Client: The target is a UPF0033 domain-containing protein from Pseudomonadota: MKIEINAEGLKCPEPIMLLHKAVRESQDGDLIELTATDKSTERDVEKFCNFLGHKLLEKKKSSKVLYFLVQKKVKNII

The starting antibody Fv is: VH: EVQLVQSGAEVKKPGASVKVSCKASGYTSAINLYHWVRQAPGQGLEWIGGIITIFGGPKYRRKFQGRVTMTADTSTSTVYMELSSLRSEDTAVYYCTREDGETIVAGIAYWGQGTLVTVSS VL: DVQVTQSPSSLSASVGDRVTITCRSSQSVNVLRGLSLLSWYLHKPGKAPQLLIYGASTRASGVPDRFSGSGSGTDFTLTISSLQPEDFATYYCLQDDNGLLTFGQGTKVEIK

Predicted structure:
Amino acid sequence: MKIEINAEGLKCPEPIMLLHKAVRESQDGDLIELTATDKSTERDVEKFCNFLGHKLLEKKKSSKVLYFLVQKKVKNII
Amino acid sequence: EVQLVQSGAEVKKPGASVKVSCKASGYTSAINLYHWVRQAPGQGLEWIGGIITIFGGPKYRRKFQGRVTMTADTSTSTVYMELSSLRSEDTAVYYCTREDGETIVAGIAYWGQGTLVTVSS
Amino acid sequence: DVQVTQSPSSLSASVGDRVTITCRSSQSVNVLRGLSLLSWYLHKPGKAPQLLIYGASTRASGVPDRFSGSGSGTDFTLTISSLQPEDFATYYCLQDDNGLLTFGQGTKVEIK
């Protein structure tokens, strides 16, 4: 239902690889929370979601920590 | 500076397959998003599909689903497009392309030189 | 399923003319970081296409100031303020719908 990923301290490409794994292992519509400190994570998450069709529901930035809420896409069955 | 160098022109019979390679040089981000685009004689540009090299998991235009396979070899910075069950209307110049990995860009910044694929009896 | 239509399909113009090309999408174009995911390309026979504008209005590096883009939602415009001899080409818009890219049919700009 909701998966939490702590990628603080990890460097590119590790945060986005963790997100990818979590999305692959989740069900359609599941929520994935990602926290990270590597600045490249923001562009990576945005590009990942745009290309694969997942929704980036929330993006929050503090001085040192990035937070993302991603919803796995729901496939159109029809 | 990013450069995309594609494999050479191909002549094929209907029903055959073709595999076009595209070697990237120049450094960019860990995520590289490649697209394949073609132009048949007298026609406009047509997007075939795309792939993110780290993940695999390509996305194809529906009309090519089932006949196209896109793959990547990150160790050699090379991406491939294979198109099977070729028909005469598949005659086109095939372009390998890549988005800029350093910015969020809606457009395609880098284009290969193109590969002419001719399908004739 | 997104359909992207350019107008006109072709036009004839002289050096120095102001040229306007429109691009219409069957659905609202996605926005990322405040930028519409729509881009413009120039294509000449025998050459690879060249990116002109991305994010609807941002000029790509090295693209002359005479090229500008505008628009939002479903309607977008490429303007060439003063046509130069090297600008006679075919122009395409491209929409990105969650990684599914759709080109417009193209607009051929010919010398009058």

Consultant: All structures and binding changes here are computed predictions, unconfirmed by measurement.

Client: The first candidate is H:Ile54Met/L:Asp96Tyr, numbering each chain sequentially, with H: for heavy, L: for light and no prefix for the target. H:Ile54 rests against Met17, and L:Asp96 hydrogen-bonds to Asn50. True or false: predicted binding is weaker than for the start, our reference.

Consultant: False; it is roughly equal, so the reference stays. The methionine reaches Pro13 as well as Met17, while the tyrosine lies against Asn50 and hydrogen-bonds to the Phe51 backbone. These gains may just offset the lost bond to Asn50.

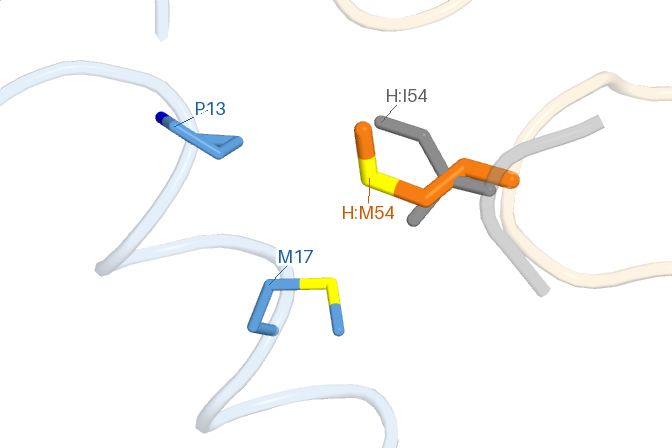
H:Ile54Met beside Pro13 and Met17, with the old side chain gray, the new one orange and target residues blue. In every panel, a dashed line is a polar contact in that particular model; the discussion ignores those that don't recur across predictions.

Client: In H:Ile31Phe/H:Ile104Pro, the first isoleucine touches Ile16 and Asp44, the second Arg43 and Glu46. Does this weaken the predicted interaction?

Consultant: No, it tightens, and this becomes the reference. The phenylalanine keeps the old contacts and adds Lys47 and Phe48, while the proline still meets Arg43 and Glu46. The aromatic ring plausibly covers this helical surface more fully, though either mutation could be responsible.

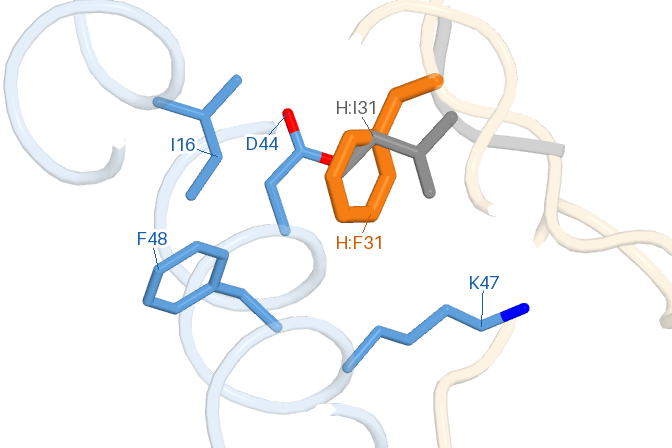
H:Ile31Phe among target Ile16, Asp44, Lys47 and Phe48.

Client: H:Glu102 now only grazes Arg43, and L:Asp96 bonds to Asn50. Up, down or flat: where does modelled binding go with H:Glu102Asp/L:Asp96Glu?

Consultant: Down, sharply. Yet H:Asp102 forms a salt bridge with Arg43, and L:Glu96 keeps the Asn50 hydrogen bond. Both charges are preserved, and the contacts don't explain the loss.

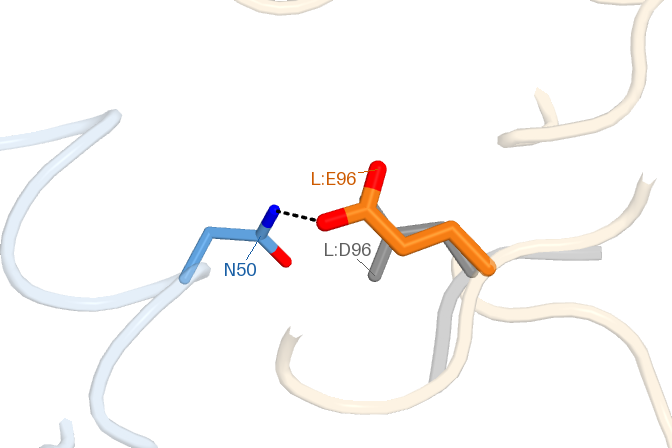
L:Asp96Glu beside target Asn50.

Client: L:Gly99 shares a backbone-to-backbone hydrogen bond with Asn50. Is L:Gly99Asp predicted to be better, worse or the same as the reference?

Consultant: Far worse, with no reliable placement on the target. Glycine has no side chain, which probably lets the backbones approach closely, and aspartate may not fit.

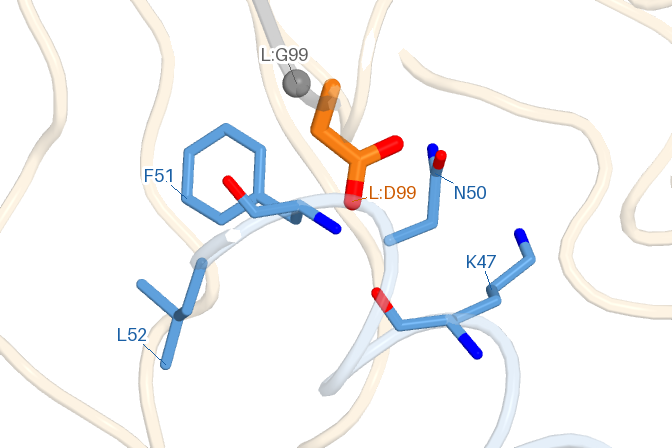
L:Gly99Asp overlaid on the reference pose, near target Lys47, Asn50, Phe51 and Leu52.

Client: L:Asn98Leu/L:Gly99Arg replaces that glycine and an asparagine that skims Asn50, Phe51 and Gly53. True or false: it is expected to bind less tightly.

Consultant: True, by a wide margin, and its bound position is uncertain. Crowding at L:99 would account for both charges faring badly there, although the leucine may contribute.

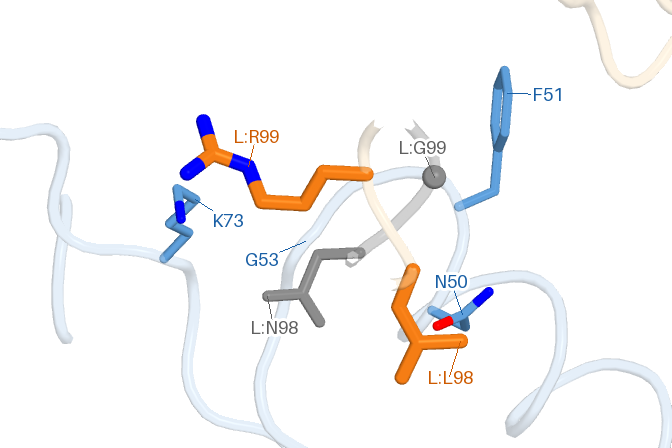
L:Asn98Leu/L:Gly99Arg overlaid on the reference pose, near target Asn50, Phe51, Gly53 and Lys73.

Client: H:Ile52 leans on Phe51, and H:Pro104 on Arg43 and Glu46. Does H:Ile52Val/H:Pro104Asn weaken the computed interaction?

Consultant: Yes, greatly, and the new contacts can't be read with confidence. The shorter valine may cover Phe51 less well, or the polar asparagine may suit its site poorly. This pair can't separate the two.

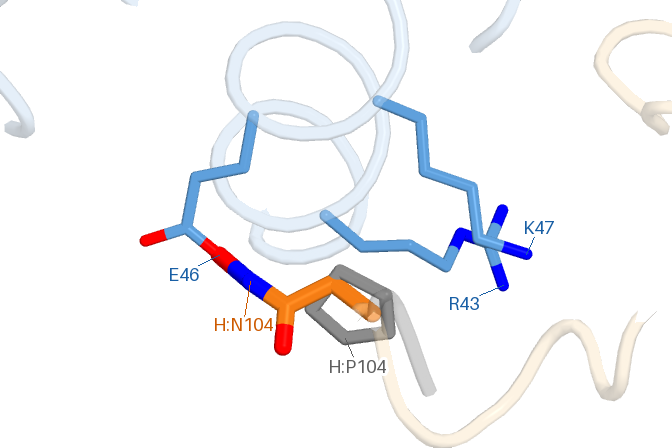
H:Pro104Asn near target Arg43, Glu46 and Lys47.

Client: H:Glu99Gln/L:Gly99Ile changes a glutamate salt-bridged to Lys47 and the glycine bonded to Asn50. Is predicted binding up, down or flat?

Consultant: Far down, with no dependable bound structure. Glutamine lacks the charge for a salt bridge, and branched isoleucine probably crowds the glycine's site. Since replacing that glycine alone can be so damaging, the bridge's worth remains unclear.

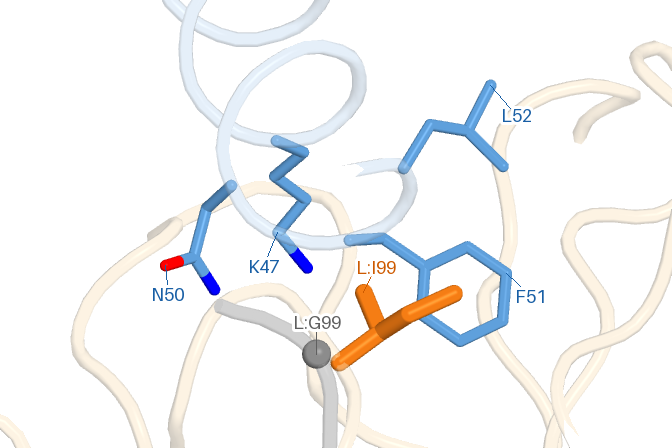
L:Gly99Ile overlaid on the reference pose, near target Lys47, Asn50, Phe51 and Leu52.

Client: H:Lys59 lies along Phe51 and hydrogen-bonds to its backbone, while L:Asn98 only brushes that area. Is H:Lys59Trp/L:Asn98Thr better, worse or the same in the predictions?

Consultant: Much worse, and no convincing complex emerges. A bulky tryptophan probably can't imitate lysine's slender chain and hydrogen-bonding tip, though the threonine may share the blame.

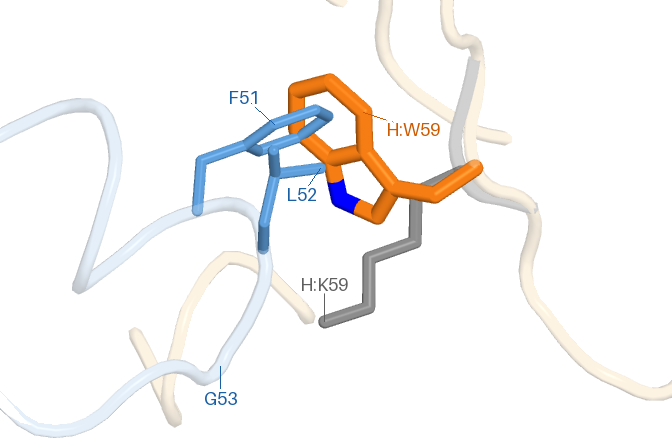
H:Lys59Trp overlaid on the reference pose, near target Phe51, Leu52 and Gly53.

Client: H:Leu33 also touches Phe51. True or false: H:Leu33Ile lowers the expected affinity.

Consultant: False; it is predicted to bind more tightly and becomes the reference. Isoleucine still meets Phe51, while H:Ile52 gains contact with Leu52 and L:Asn98 with Gly53. Moving the side chain's branch point seems to let the surrounding loops settle closer.

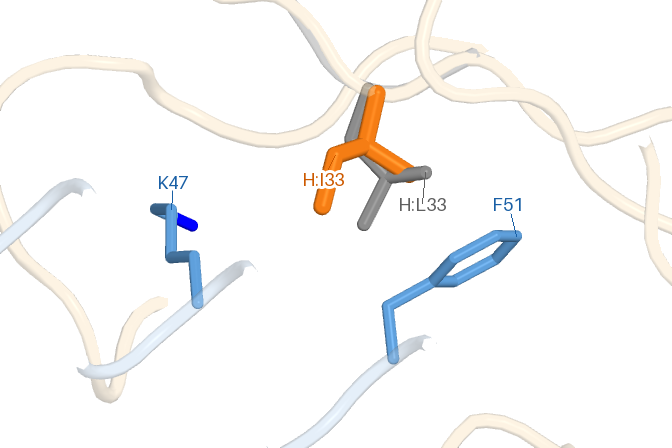
H:Leu33Ile beside target Lys47 and Phe51.

Client: The backbone of H:Gly101 hydrogen-bonds to Arg43. Does H:Gly101Asp weaken the modelled interaction?

Consultant: Yes, it does. The aspartate makes only glancing contact with Arg43 and Lys47, and the backbone bond disappears. Merely putting an acid near basic residues apparently doesn't repay that loss.

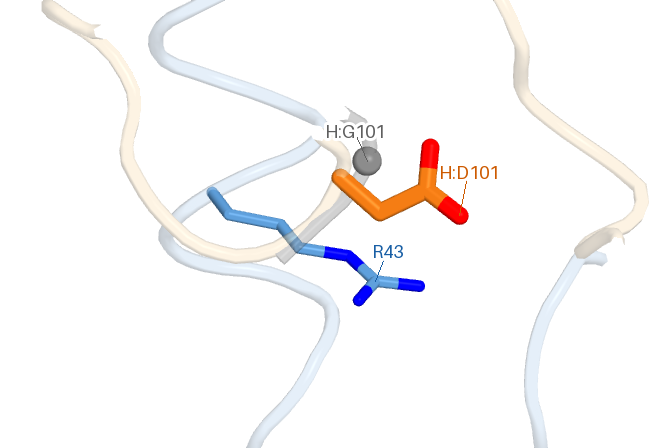
H:Gly101Asp beside target Arg43.

Client: H:Phe31 sits against Ile16, Asp44, Lys47 and Phe48. L:Arg33 forms salt bridges with Glu42 and Glu46, but lies near the target's positive Lys59. Does H:Phe31Asn/L:Arg33Phe send predicted binding up, down or leave it flat?

Consultant: Steeply down. H:Asn31 hydrogen-bonds to Asp44 but gives up the ring's other contacts. L:Phe33 meets Leu56 and Lys59 without any salt bridge, and the bond between L:Gly99 and Asn50 is lost too. Reduced hydrophobic burial at H:31 is one plausible cause among these.

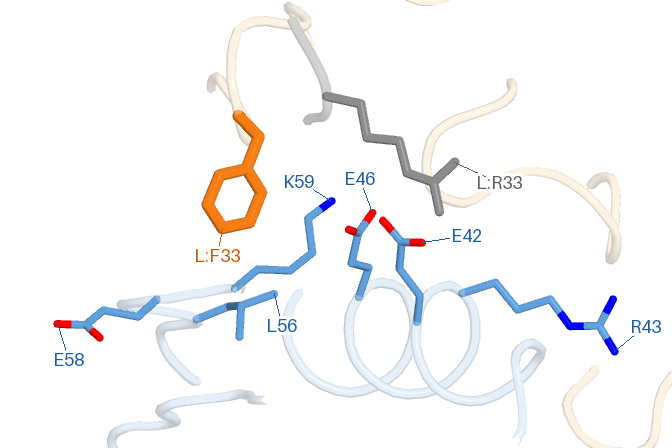
L:Arg33Phe near target Glu42, Glu46, Leu56 and Lys59.

Client: H:Gly101Trp/H:Pro104Gly replaces the glycine bonded to Arg43 and the proline resting on Glu46. Is computed binding better, worse or the same?

Consultant: Far worse. Tryptophan lies against Arg43 and Lys47, but H:Gly104 has no lasting contact. The backbone bonds from H:101 to Arg43 and from H:Asp100 to Lys47 vanish, as does the bridge from L:Arg33 to Glu42. Added bulk and flexibility together may unsettle this heavy-chain loop.

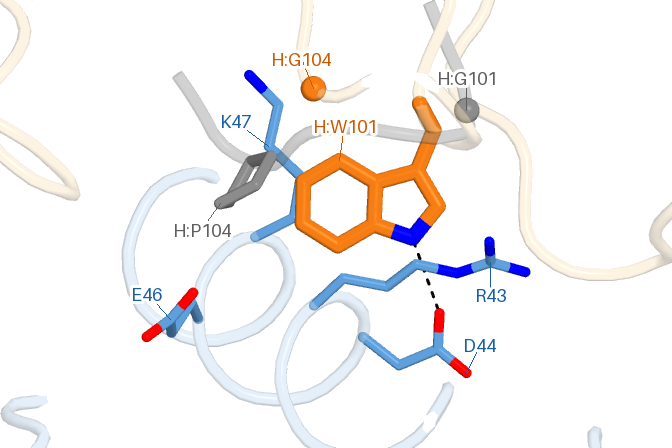
H:Gly101Trp/H:Pro104Gly near target Arg43, Asp44, Glu46 and Lys47.

Client: L:Arg33Asp reverses the charge that pairs with Glu42 and Glu46 near the target's Lys59. True or false: it is predicted to bind less tightly.

Consultant: False; predicted binding tightens, making this the reference. The aspartate forms a salt bridge with Lys59, though it sits near both glutamates. Pairing with that lysine may outweigh the repulsion, but the contacts alone wouldn't suggest so.

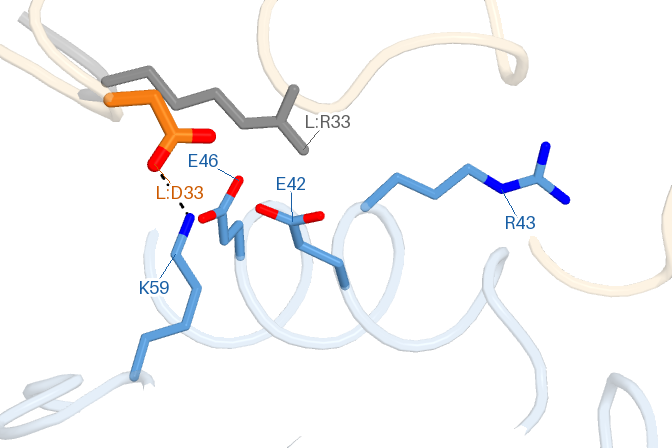
L:Arg33Asp among target Glu42, Arg43, Glu46 and Lys59.

Client: H:Pro104 now contacts Arg43 and Glu46. Does H:Pro104Glu weaken the expected interaction?

Consultant: No, it is essentially unaffected, and proline stays. Glutamate touches the same residues despite the nearby negative charges of Glu42 and Glu46. That suggests side-chain contact matters more here than proline's rigidity.

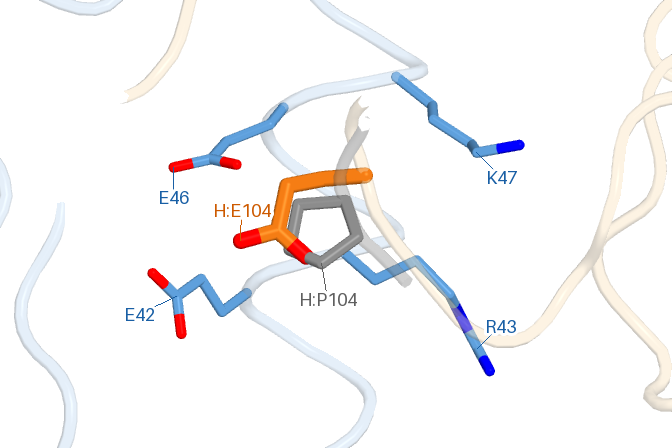
H:Pro104Glu near target Glu42, Arg43, Glu46 and Lys47.

Client: H:Asn32 has no stable target contact, and L:Asn98 just skims Asn50 and Phe51. Up, down or flat for modelled binding with H:Asn32Tyr/L:Asn98Arg?

Consultant: Down. Neither new side chain engages the target any further, and H:Ala30 loses its contact with Pro13. The tyrosine might shift its loop, but the cause is unclear.

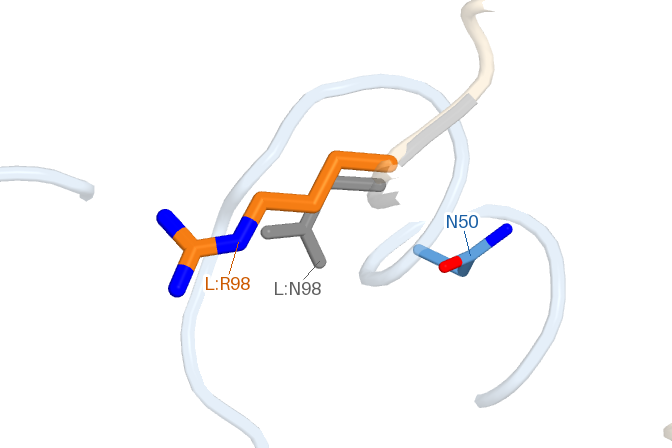
L:Asn98Arg beside target Asn50.

Client: H:Lys59Gln changes only the lysine that lies on Phe51 and bonds to its backbone. Is the prediction better, worse or the same?

Consultant: Much worse. Glutamine still touches Phe51 but loses the hydrogen bond. The bonds from H:Gly101 to Arg43 and from L:Asp96 to Asn50 also go, so lysine's longer reach may help position the whole interface.

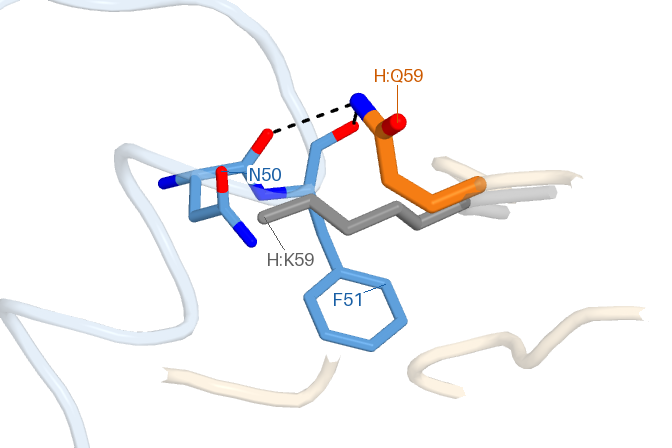
H:Lys59Gln near target Asn50 and Phe51, with the reference overlaid on the candidate's pose.

Client: H:Gly57 hardly reaches Phe51, and H:Gly101 has its backbone bond to Arg43. True or false: H:Gly57Glu/H:Gly101Asp reduces computed affinity.

Consultant: False; it rises, and both mutations enter the reference. H:Glu57 hydrogen-bonds to His20 and rests against Leu52, while H:Asp101 keeps the Arg43 bond this time. Since H:Gly101Asp alone is unfavorable in an earlier reference, the glutamate probably supplies the gain, though the backgrounds differ.

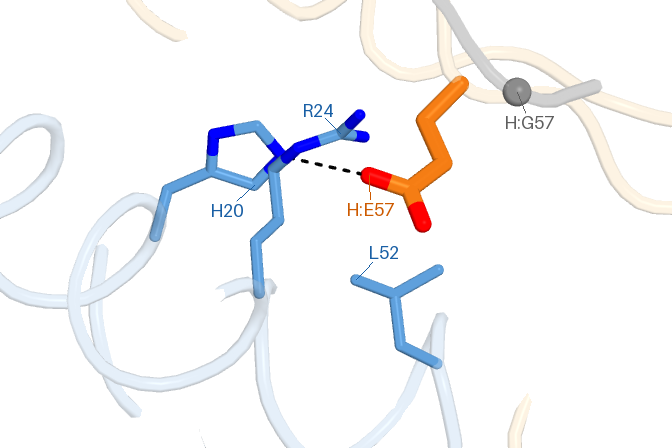
H:Gly57Glu near target His20, Arg24 and Leu52.

Client: H:Lys59 holds Phe51 but sits near the like-charged Lys73, and L:Asp96 bonds to Asn50. Does H:Lys59Tyr/L:Asp96Ser weaken the predicted interaction?

Consultant: Yes, severely. Serine keeps the Asn50 bond, while tyrosine touches Phe51 without bonding to its backbone. H:Glu57 also slips off Leu52, and H:Pro104 off Arg43. Losing the lysine's hydrogen bond is the likeliest reason, as with glutamine, though serine may contribute.

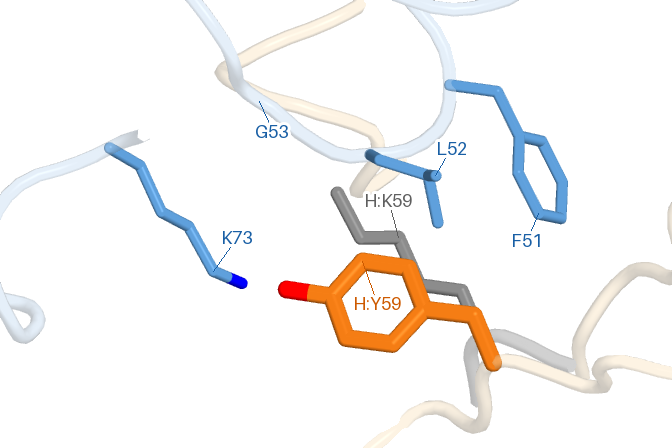
H:Lys59Tyr near target Phe51, Leu52, Gly53 and Lys73.

Client: Which design is best overall?

Consultant: The one carrying H:Ile31Phe/H:Leu33Ile/H:Gly57Glu/H:Gly101Asp/H:Ile104Pro/L:Arg33Asp, which is predicted to bind far better than the start, with a confidently modelled interface: VH: EVQLVQSGAEVKKPGASVKVSCKASGYTSAFNIYHWVRQAPGQGLEWIGGIITIFGEPKYRRKFQGRVTMTADTSTSTVYMELSSLRSEDTAVYYCTREDDETPVAGIAYWGQGTLVTVSS VL: DVQVTQSPSSLSASVGDRVTITCRSSQSVNVLDGLSLLSWYLHKPGKAPQLLIYGASTRASGVPDRFSGSGSGTDFTLTISSLQPEDFATYYCLQDDNGLLTFGQGTKVEIK

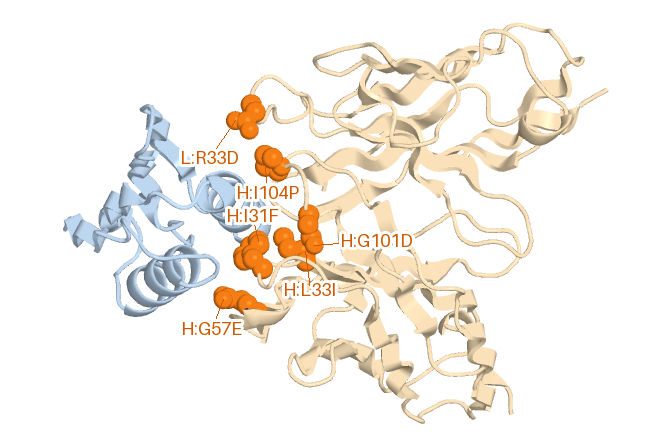
The final complex, with the target pale blue, the binder pale orange and side chains that differ from the start as orange spheres.

Client: What does this target want from a binder?

Consultant: The predictions favor hydrophobic cover for its helices: phenylalanine at H:31 over Ile16 and Phe48, alongside the unvaried H:Phe55, and isoleucines at H:33 and H:52 against Phe51. They also favor two bonds to the target's backbone, from lysine at H:59 to Phe51 and from glycine at L:99 to Asn50.

Around these, they favor acids with specific partners: L:Asp33 for the target's Lys59 and probably H:Glu57 for His20. The best design also keeps H:Glu99 on Lys47 and L:Asp96 on Asn50, though neither is varied alone. H:104 accepts proline or glutamate against Arg43 and Glu46, and H:101 seems to tolerate aspartate when its backbone bond to Arg43 survives.

The predictions argue most strongly against adding a side chain at L:99 or replacing H:Lys59. Less certainly, they discourage a small polar residue at H:31, and bulk at H:101 combined with glycine at H:104.